# Antibody Fv designs against a DUF2262 domain-containing protein from Myroides pelagicus

Target sequence: MKLTAEHFVPSEYDEQTLERIIEINEFPVILSIFNADDNLEEILVDVNQTMEHLTELNKKGIQLITDKLFKTYSKKHSISQEEFAADFNLVSLYFTGDGEAEFTYEGNEEIFGEQIVCISLVNGRFEKDIAVEG

Starting Fv, numbered sequentially along each chain: VH: EVQLVQSGAEVKKPGESLKISCKASGYTGIRYAIGWVRQMPGKGLEWMGIIWIGLSYIRYSPSFQGQVTISADKSISTAYLQWSSLKASDTAMYYCARLYGNKRGFAYWGQGTLVTVSS VL: DIQMTQSPSSLSASVGDRVTITCQASQDVKNRLNWYQQKPGKAPKLLIYDATTLHTGVPSRFSGSGSGTDFTLTISSLQPEDIATYYCQQSDLSLGITFGQGTKVEIK

This is the structural model for those sequences.
Amino acid sequence: MKLTAEHFVPSEYDEQTLERIIEINEFPVILSIFNADDNLEEILVDVNQTMEHLTELNKKGIQLITDKLFKTYSKKHSISQEEFAADFNLVSLYFTGDGEAEFTYEGNEEIFGEQIVCISLVNGRFEKDIAVEG
Amino acid sequence: EVQLVQSGAEVKKPGESLKISCKASGYTGIRYAIGWVRQMPGKGLEWMGIIWIGLSYIRYSPSFQGQVTISADKSISTAYLQWSSLKASDTAMYYCARLYGNKRGFAYWGQGTLVTVSS
Amino acid sequence: DIQMTQSPSSLSASVGDRVTITCQASQDVKNRLNWYQQKPGKAPKLLIYDATTLHTGVPSRFSGSGSGTDFTLTISSLQPEDIATYYCQQSDLSLGITFGQGTKVEIK
Repeated sequence: MKLTAEHFVPSEYDEQTLERIIEINEFPVILSIFNADDNLEEILVDVNQTMEHLTELNKKGIQLITDKLFKTYSKKHSISQEEFAADFNLVSLYFTGDGEAEFTYEGNEEIFGEQIVCISLVNGRFEKDIAVEG
Repeated sequence: EVQLVQSGAEVKKPGESLKISCKASGYTGIRYAIGWVRQMPGKGLEWMGIIWIGLSYIRYSPSFQGQVTISADKSISTAYLQWSSLKASDTAMYYCARLYGNKRGFAYWGQGTLVTVSS
Repeated sequence: DIQMTQSPSSLSASVGDRVTITCQASQDVKNRLNWYQQKPGKAPKLLIYDATTLHTGVPSRFSGSGSGTDFTLTISSLQPEDIATYYCQQSDLSLGITFGQGTKVEIK
């Protein structure tokens, strides 16, 4: 279904952020829009284009994360690259305008604990830089 | 390490309200989900529902929809299971359990809260 | 709702025996099947997830197999500490989380 402004509510913690919980692979994901510059309809175009291709984008995102992080983060664990990748779950999509979105992932709990992994989508392509935070 | 600590045993009468708790420590990510599981005396495990604490997003088992309320207080990483009017048939052990990631089942369990409802 | 049917409902075996417990789903659940052990008076413990993968710290005498609708938990050499009730559980949230009725394992 196409998402519109009516599908979002203001964030409890940031007046300029609109939020909606969606389900991806049976799990909830926070979909957020930073709405600061009267460009909400433009951002909604980005949102809907991303959602239309999300399955493929998610696969690409997880592959990028795995390619960058597997060797370093799996050293002390008996885990295959395939299992490492399968443990990542998308938890947040954050749209800021100008064709930009941030994908936030949680990975294997024994490896990452409370850390999250963030990657940026810019004009339909993931940037190579990966942030591990927390 | 993830630990789930439940509130203590309860002895109640039919018609009384009750709210039991499950406090999580350790990992508290966005997809941190707590399920509630009932076990009636001598019986098997029954999933009641699940809450993603950080989102206050709740899914109920059809058998328990409308029968109980699941809620959370994110600021103290605590999930709740609540009855507005207890019945004798609510006598059971109630476990909270945490999903291990989104695909690996309930890897962490609380110690259980025994609820006894009798006149 | 998906029904999960375990067989047998109970069994008795000797220490060292190979024990096999089956779980049948009423619908295809792919590999979304977990096994739990519950000892008397204790919370359940995750043994196996995704049908075949041992959870961390579970003894290697436990193994899981199957996919689709038919699944098996095997204890290759039963030990005294394995006295428990064993539950299968389908974990696909879109189908609802459902436990089997349990299999009680006792020592002869």

All structures and binding outcomes here were predicted computationally, and none was measured.

## VH I30N and VL T56K

VH I30N with VL T56K left predicted affinity about the same, and the starting design was kept. In CDR-H1, I30 had packed against target V91 and hydrogen-bonded through its backbone to target E106, whereas asparagine made only glancing contact. In CDR-L2, lysine lost threonine's hydrogen bond to target E110. Neither original contact appeared essential.

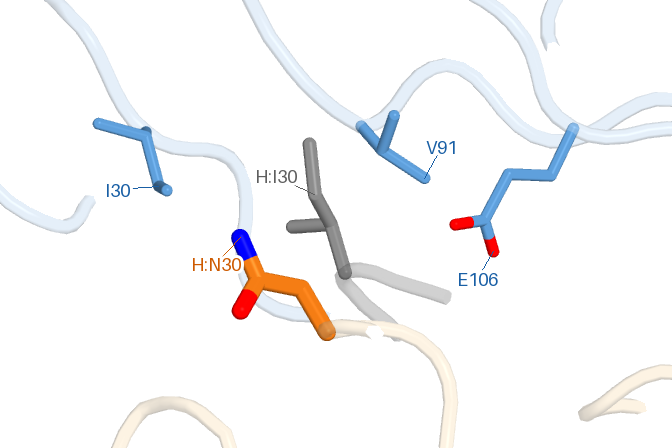
VH I30N near target I30, V91 and E106, with the old side chain gray, the new one orange and target residues blue. The close-ups each come from a single predicted structure, whose polar contacts are dashed; some don't hold up in repeat predictions, and the text doesn't count them.

## VH R31S and VL D92S

Changing VH R31 and VL D92 to serine gave a predicted gain, and both changes were carried forward. In CDR-H1, S31 gave up most of arginine's packing but added a hydrogen bond to target E106. In CDR-L3, D92 had sat near the like-charged target E26. Serine hydrogen-bonded to that glutamate instead, and the backbone of VL L93 and S94 joined in. Relief of repulsion plausibly helped, although the two changes were not separated.

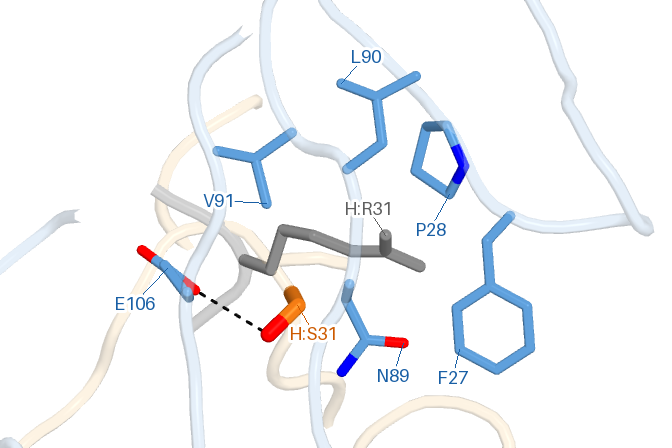
VH R31S with target F27, P28, N89, L90, V91 and E106.

## VL K30G and VL T53S

The mutant carrying VL K30G and T53S ranked better and became the best design so far. Position 30 in CDR-L1 had no stable target contact before or after. In CDR-L2, S53 made a hydrogen bond to target E82 that threonine had not, while VH V2 reached target E110. Either change may have contributed.

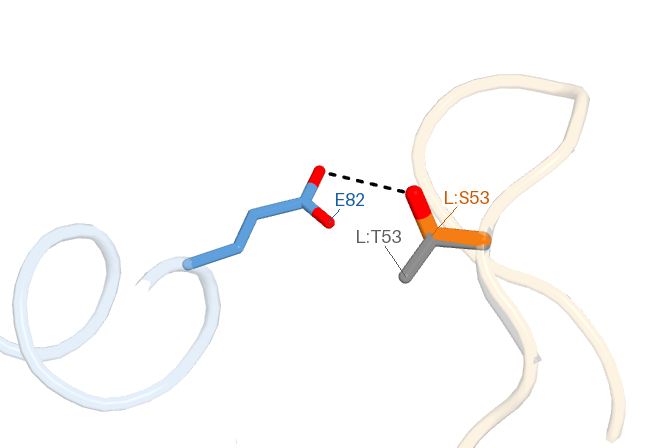
VL T53S and target E82, with the old binder overlaid on the new pose.

## VL R32L and VL L93F

With VL R32L and L93F, predicted affinity increased, and both were kept. Leucine in CDR-L1 lost only arginine's slight contact with target E26. In CDR-L3, F93 retained the contacts with E26 and also packed against target F27, an aromatic pairing that may have helped. The pose shifted too: VH V2 left target E110, and VH N102 hydrogen-bonded to the backbone of target A86 and F88.

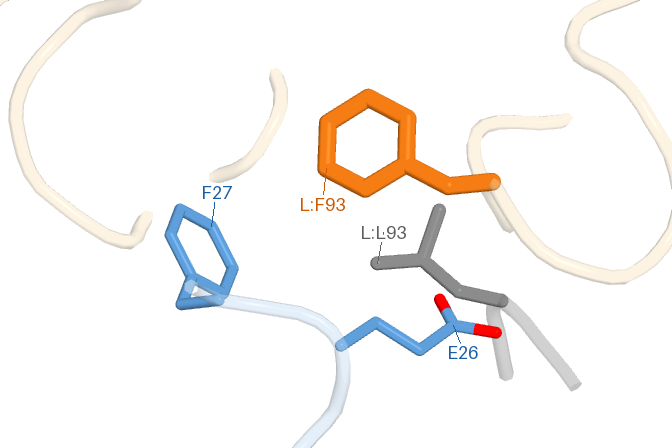
VL L93F beside target E26 and F27.

## VH Y32L and VL I97A

Combining VH Y32L and VL I97A produced a predicted gain, making this the best design so far. Neither position, in CDR-H1 and CDR-L3 respectively, held a stable target contact before or after, so the contacts did not explain the result.

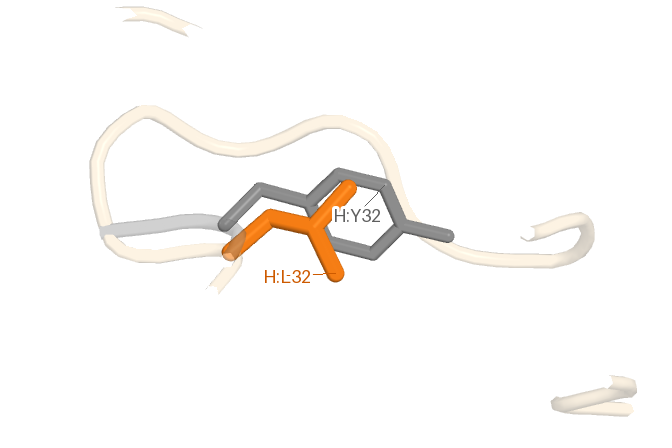
VH Y32L, with no target residue close enough to draw.

## VH W52L and VL S94Y

VH W52L with VL S94Y ranked far worse and was dropped. W52 in CDR-H2 had covered target F27 and P28, and S94 in CDR-L3 had hydrogen-bonded to target E26. The mutant could not be placed reliably, so its contacts were unknown. Reduced hydrophobic cover and crowding near E26 were both possible causes.

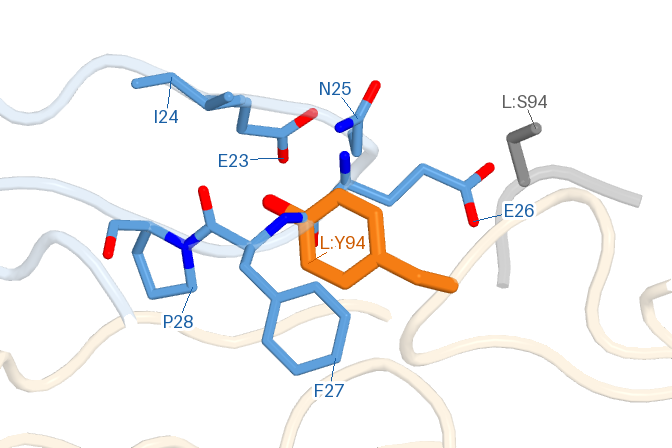
VL S94Y overlaid on the earlier pose, beside target E23 through P28.

## VH R59K and VL F93N

Predicted affinity decreased with VH R59K and VL F93N, and neither was kept. Lysine preserved the CDR-H2 salt bridge to target E23. Asparagine lost F93's packing on target F27 and its backbone bond to target E26, making it the likelier cause. VH N102 also lost its bonds to the target backbone.

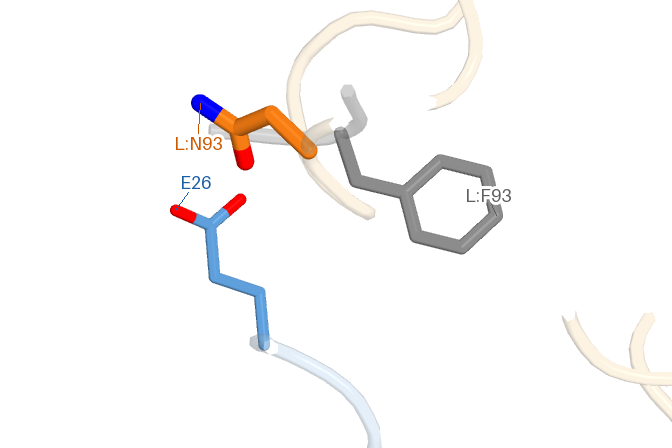
VL F93N and target E26, with the old binder overlaid on the new pose.

## VH R59I and VL S92N

The VH R59I, VL S92N mutant ranked about level with the best design so far, which stayed in place. Isoleucine gave up the salt bridge to target E23, and asparagine gave up serine's hydrogen bond to target E26. Both bonds therefore seemed dispensable.

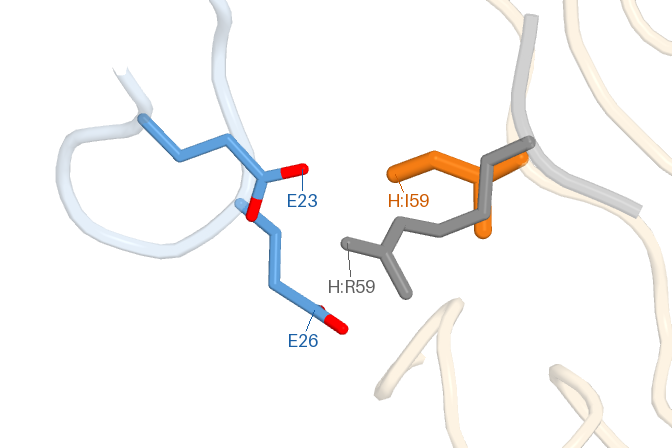
VH R59I near target E23 and E26.

## VH I30P and VH R98L

VH I30P and R98L together caused a large predicted loss and were discarded. Proline, which has no backbone NH, lost the bond to target E106 and the packing on target V91, and neighboring VH Y27 and T28 lost hydrogen bonds too. In CDR-H3, leucine removed the salt bridge to target E109. Since I30N had been tolerated, proline's effect on the loop or the missing charge probably mattered more than the V91 contact.

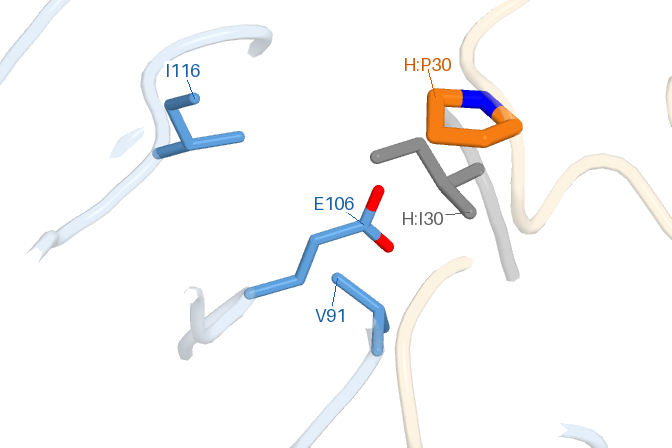
VH I30P with target V91, E106 and I116.

## VL F93E and VL S94K

The mutant with VL F93E and S94K was expected to be a much weaker binder and was not kept. Glutamate lost the aromatic packing on target F27 and put a negative charge near target E26. Lysine kept only the backbone bond to E26 and formed no salt bridge, so opposite charge apparently did not replace serine's hydroxyl.

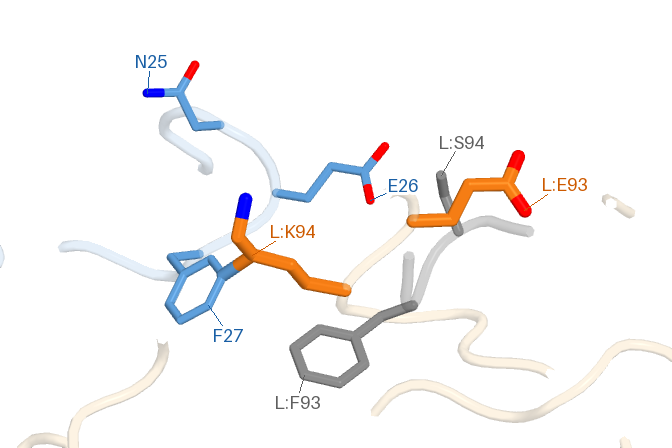
VL F93E and S94K near target N25, E26 and F27, with the old binder overlaid on the new pose.

## VH I30Y and VH N102P

A predicted loss followed VH I30Y and N102P, so both were dropped. Tyrosine kept isoleucine's contacts and added packing on target I30. In CDR-H3, proline could not supply N102's hydrogen bonds to the backbone of target A86 and F88, and lay against target N25 and F27 instead. The pose shifted and VH K103 lost its salt bridge to target D87, pointing tentatively to the proline.

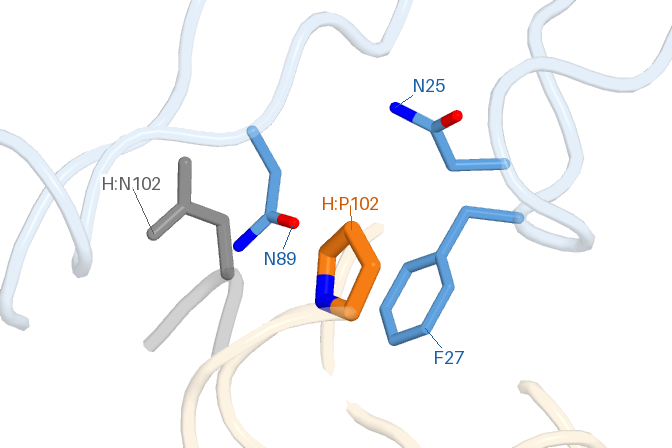
VH N102P with target N25, F27 and N89, with the old binder overlaid on the new pose.

## VH S56G and VL H55F

VH S56G plus VL H55F made no clear difference to predicted affinity and was not carried forward. These CDR-H2 and CDR-L2 positions lacked stable target contacts with either side chain.

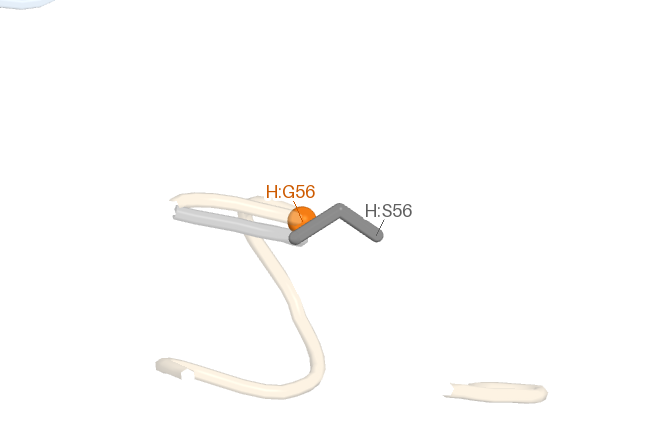
VH S56G, with no target residue near enough to show.

## VH S56G and VH A107G

Pairing VH S56G with VH A107G left the ranking essentially unchanged, and the best design so far stood. Position 107 in CDR-H3, like position 56, did not engage the target before or after.

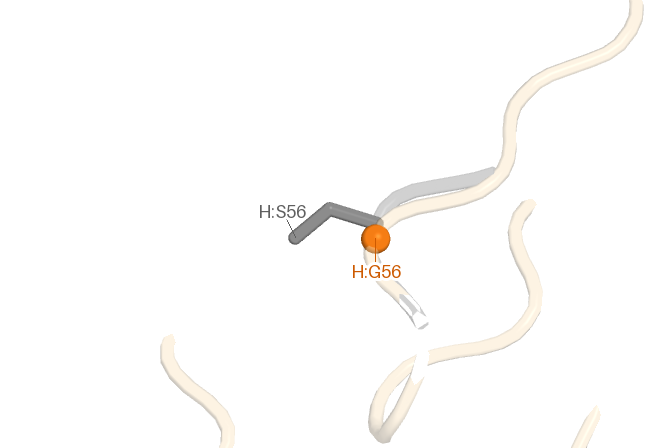
VH S56G, with no target residue within drawing range.

## VH K103R and VL S91R

With VH K103R and VL S91R, predicted affinity held steady, and neither was adopted. In CDR-H3, R103 kept the salt bridge to target D87 and the bond to the target A86 backbone, adding another to the target E83 backbone. R91 in CDR-L3 only grazed target E26 and F27. VH N102 lost its bond to A86, which may have offset the additions.

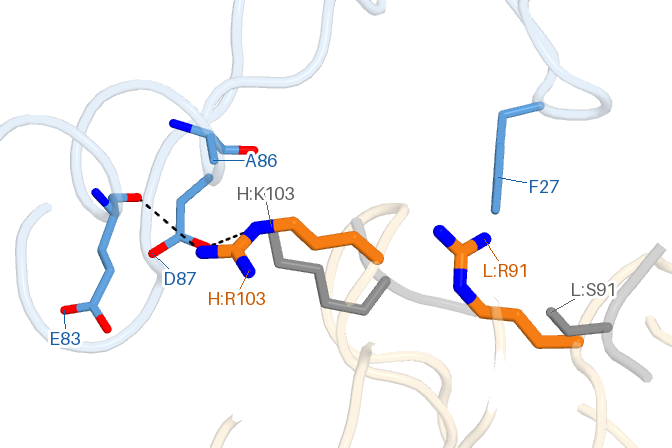
VH K103R and VL S91R with target F27, E83, A86 and D87.

## VL N31D and VL H55Y

VL N31D with H55Y ranked much the same and was set aside. Neither the CDR-L1 nor the CDR-L2 position had a lasting target contact in either form, which may explain why the added negative charge was tolerated.

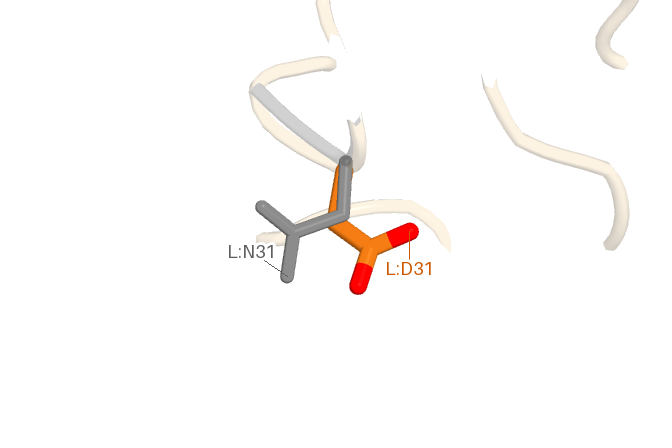
VL N31D, with no target residue close enough to draw.

## VH L55D and VL S94Y

Predicted affinity decreased sharply with VH L55D and VL S94Y, and the mutant was discarded. In CDR-H2, L55 had packed on target P28 and I30. Aspartate left P28 and placed a charge against the hydrophobic target I21 and I30, probably a poor match. Y94 lost both hydrogen bonds to target E26, though it gained one to target E23. Both S94Y mutants ranked far worse, but each carried a second change.

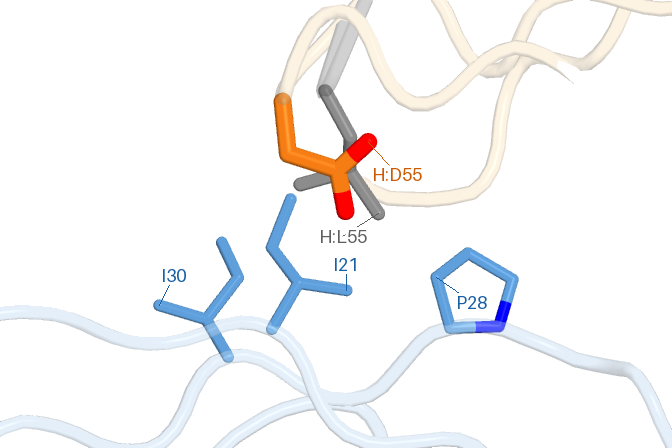
VH L55D with target I21, P28 and I30.

## VH R98H and VL S92Y

The VH R98H, VL S92Y mutant was expected to be a weaker binder and was not kept. Histidine, usually uncharged, traded the salt bridge to target E109 for a hydrogen bond and packing. Tyrosine lost the bond to target E26. Because S92N had lost that bond without penalty, the missing charge or tyrosine's bulk was the more likely cause.

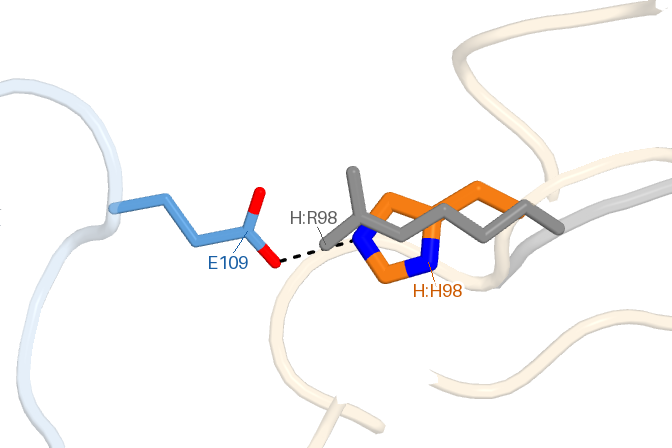
VH R98H beside target E109.

## The final design

The best design overall combined VH R31S and Y32L with VL K30G, R32L, T53S, D92S, L93F and I97A. It ranked far better than the start and had a confidently predicted interface.

Final sequence: VH: EVQLVQSGAEVKKPGESLKISCKASGYTGISLAIGWVRQMPGKGLEWMGIIWIGLSYIRYSPSFQGQVTISADKSISTAYLQWSSLKASDTAMYYCARLYGNKRGFAYWGQGTLVTVSS VL: DIQMTQSPSSLSASVGDRVTITCQASQDVGNLLNWYQQKPGKAPKLLIYDATSLHTGVPSRFSGSGSGTDFTLTISSLQPEDIATYYCQQSSFSLGATFGQGTKVEIK

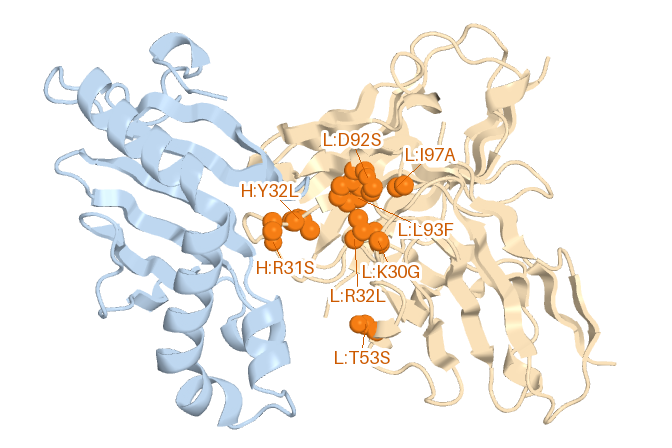
The final complex, with the target pale blue, the binder pale orange and changed side chains as orange spheres.

## What this target wants from a binder

The predictions favored hydrophobic cover for the target strand residues F27, P28 and I30, supplied by VH W52, L55 and L99 and VL F93. Around that patch, they favored small hydroxyl side chains facing glutamates: VH S31 at target E106, and VL S92 and S94 at target E26. CDR-H3 did best with arginine at 98 for target E109, asparagine at 102 for the target backbone, and lysine or arginine at 103 for target D87. VH 56 and 59 and VL 55 tolerated substitution.

Because changes came in pairs, individual effects remain inferences. The predictions argued against acidic residues at VL 92 and 93 or VH 55, long or bulky side chains at VL 94, proline at VH 30 or 102, and giving up VH R98 or the aromatic rings at VH 52 and VL 93.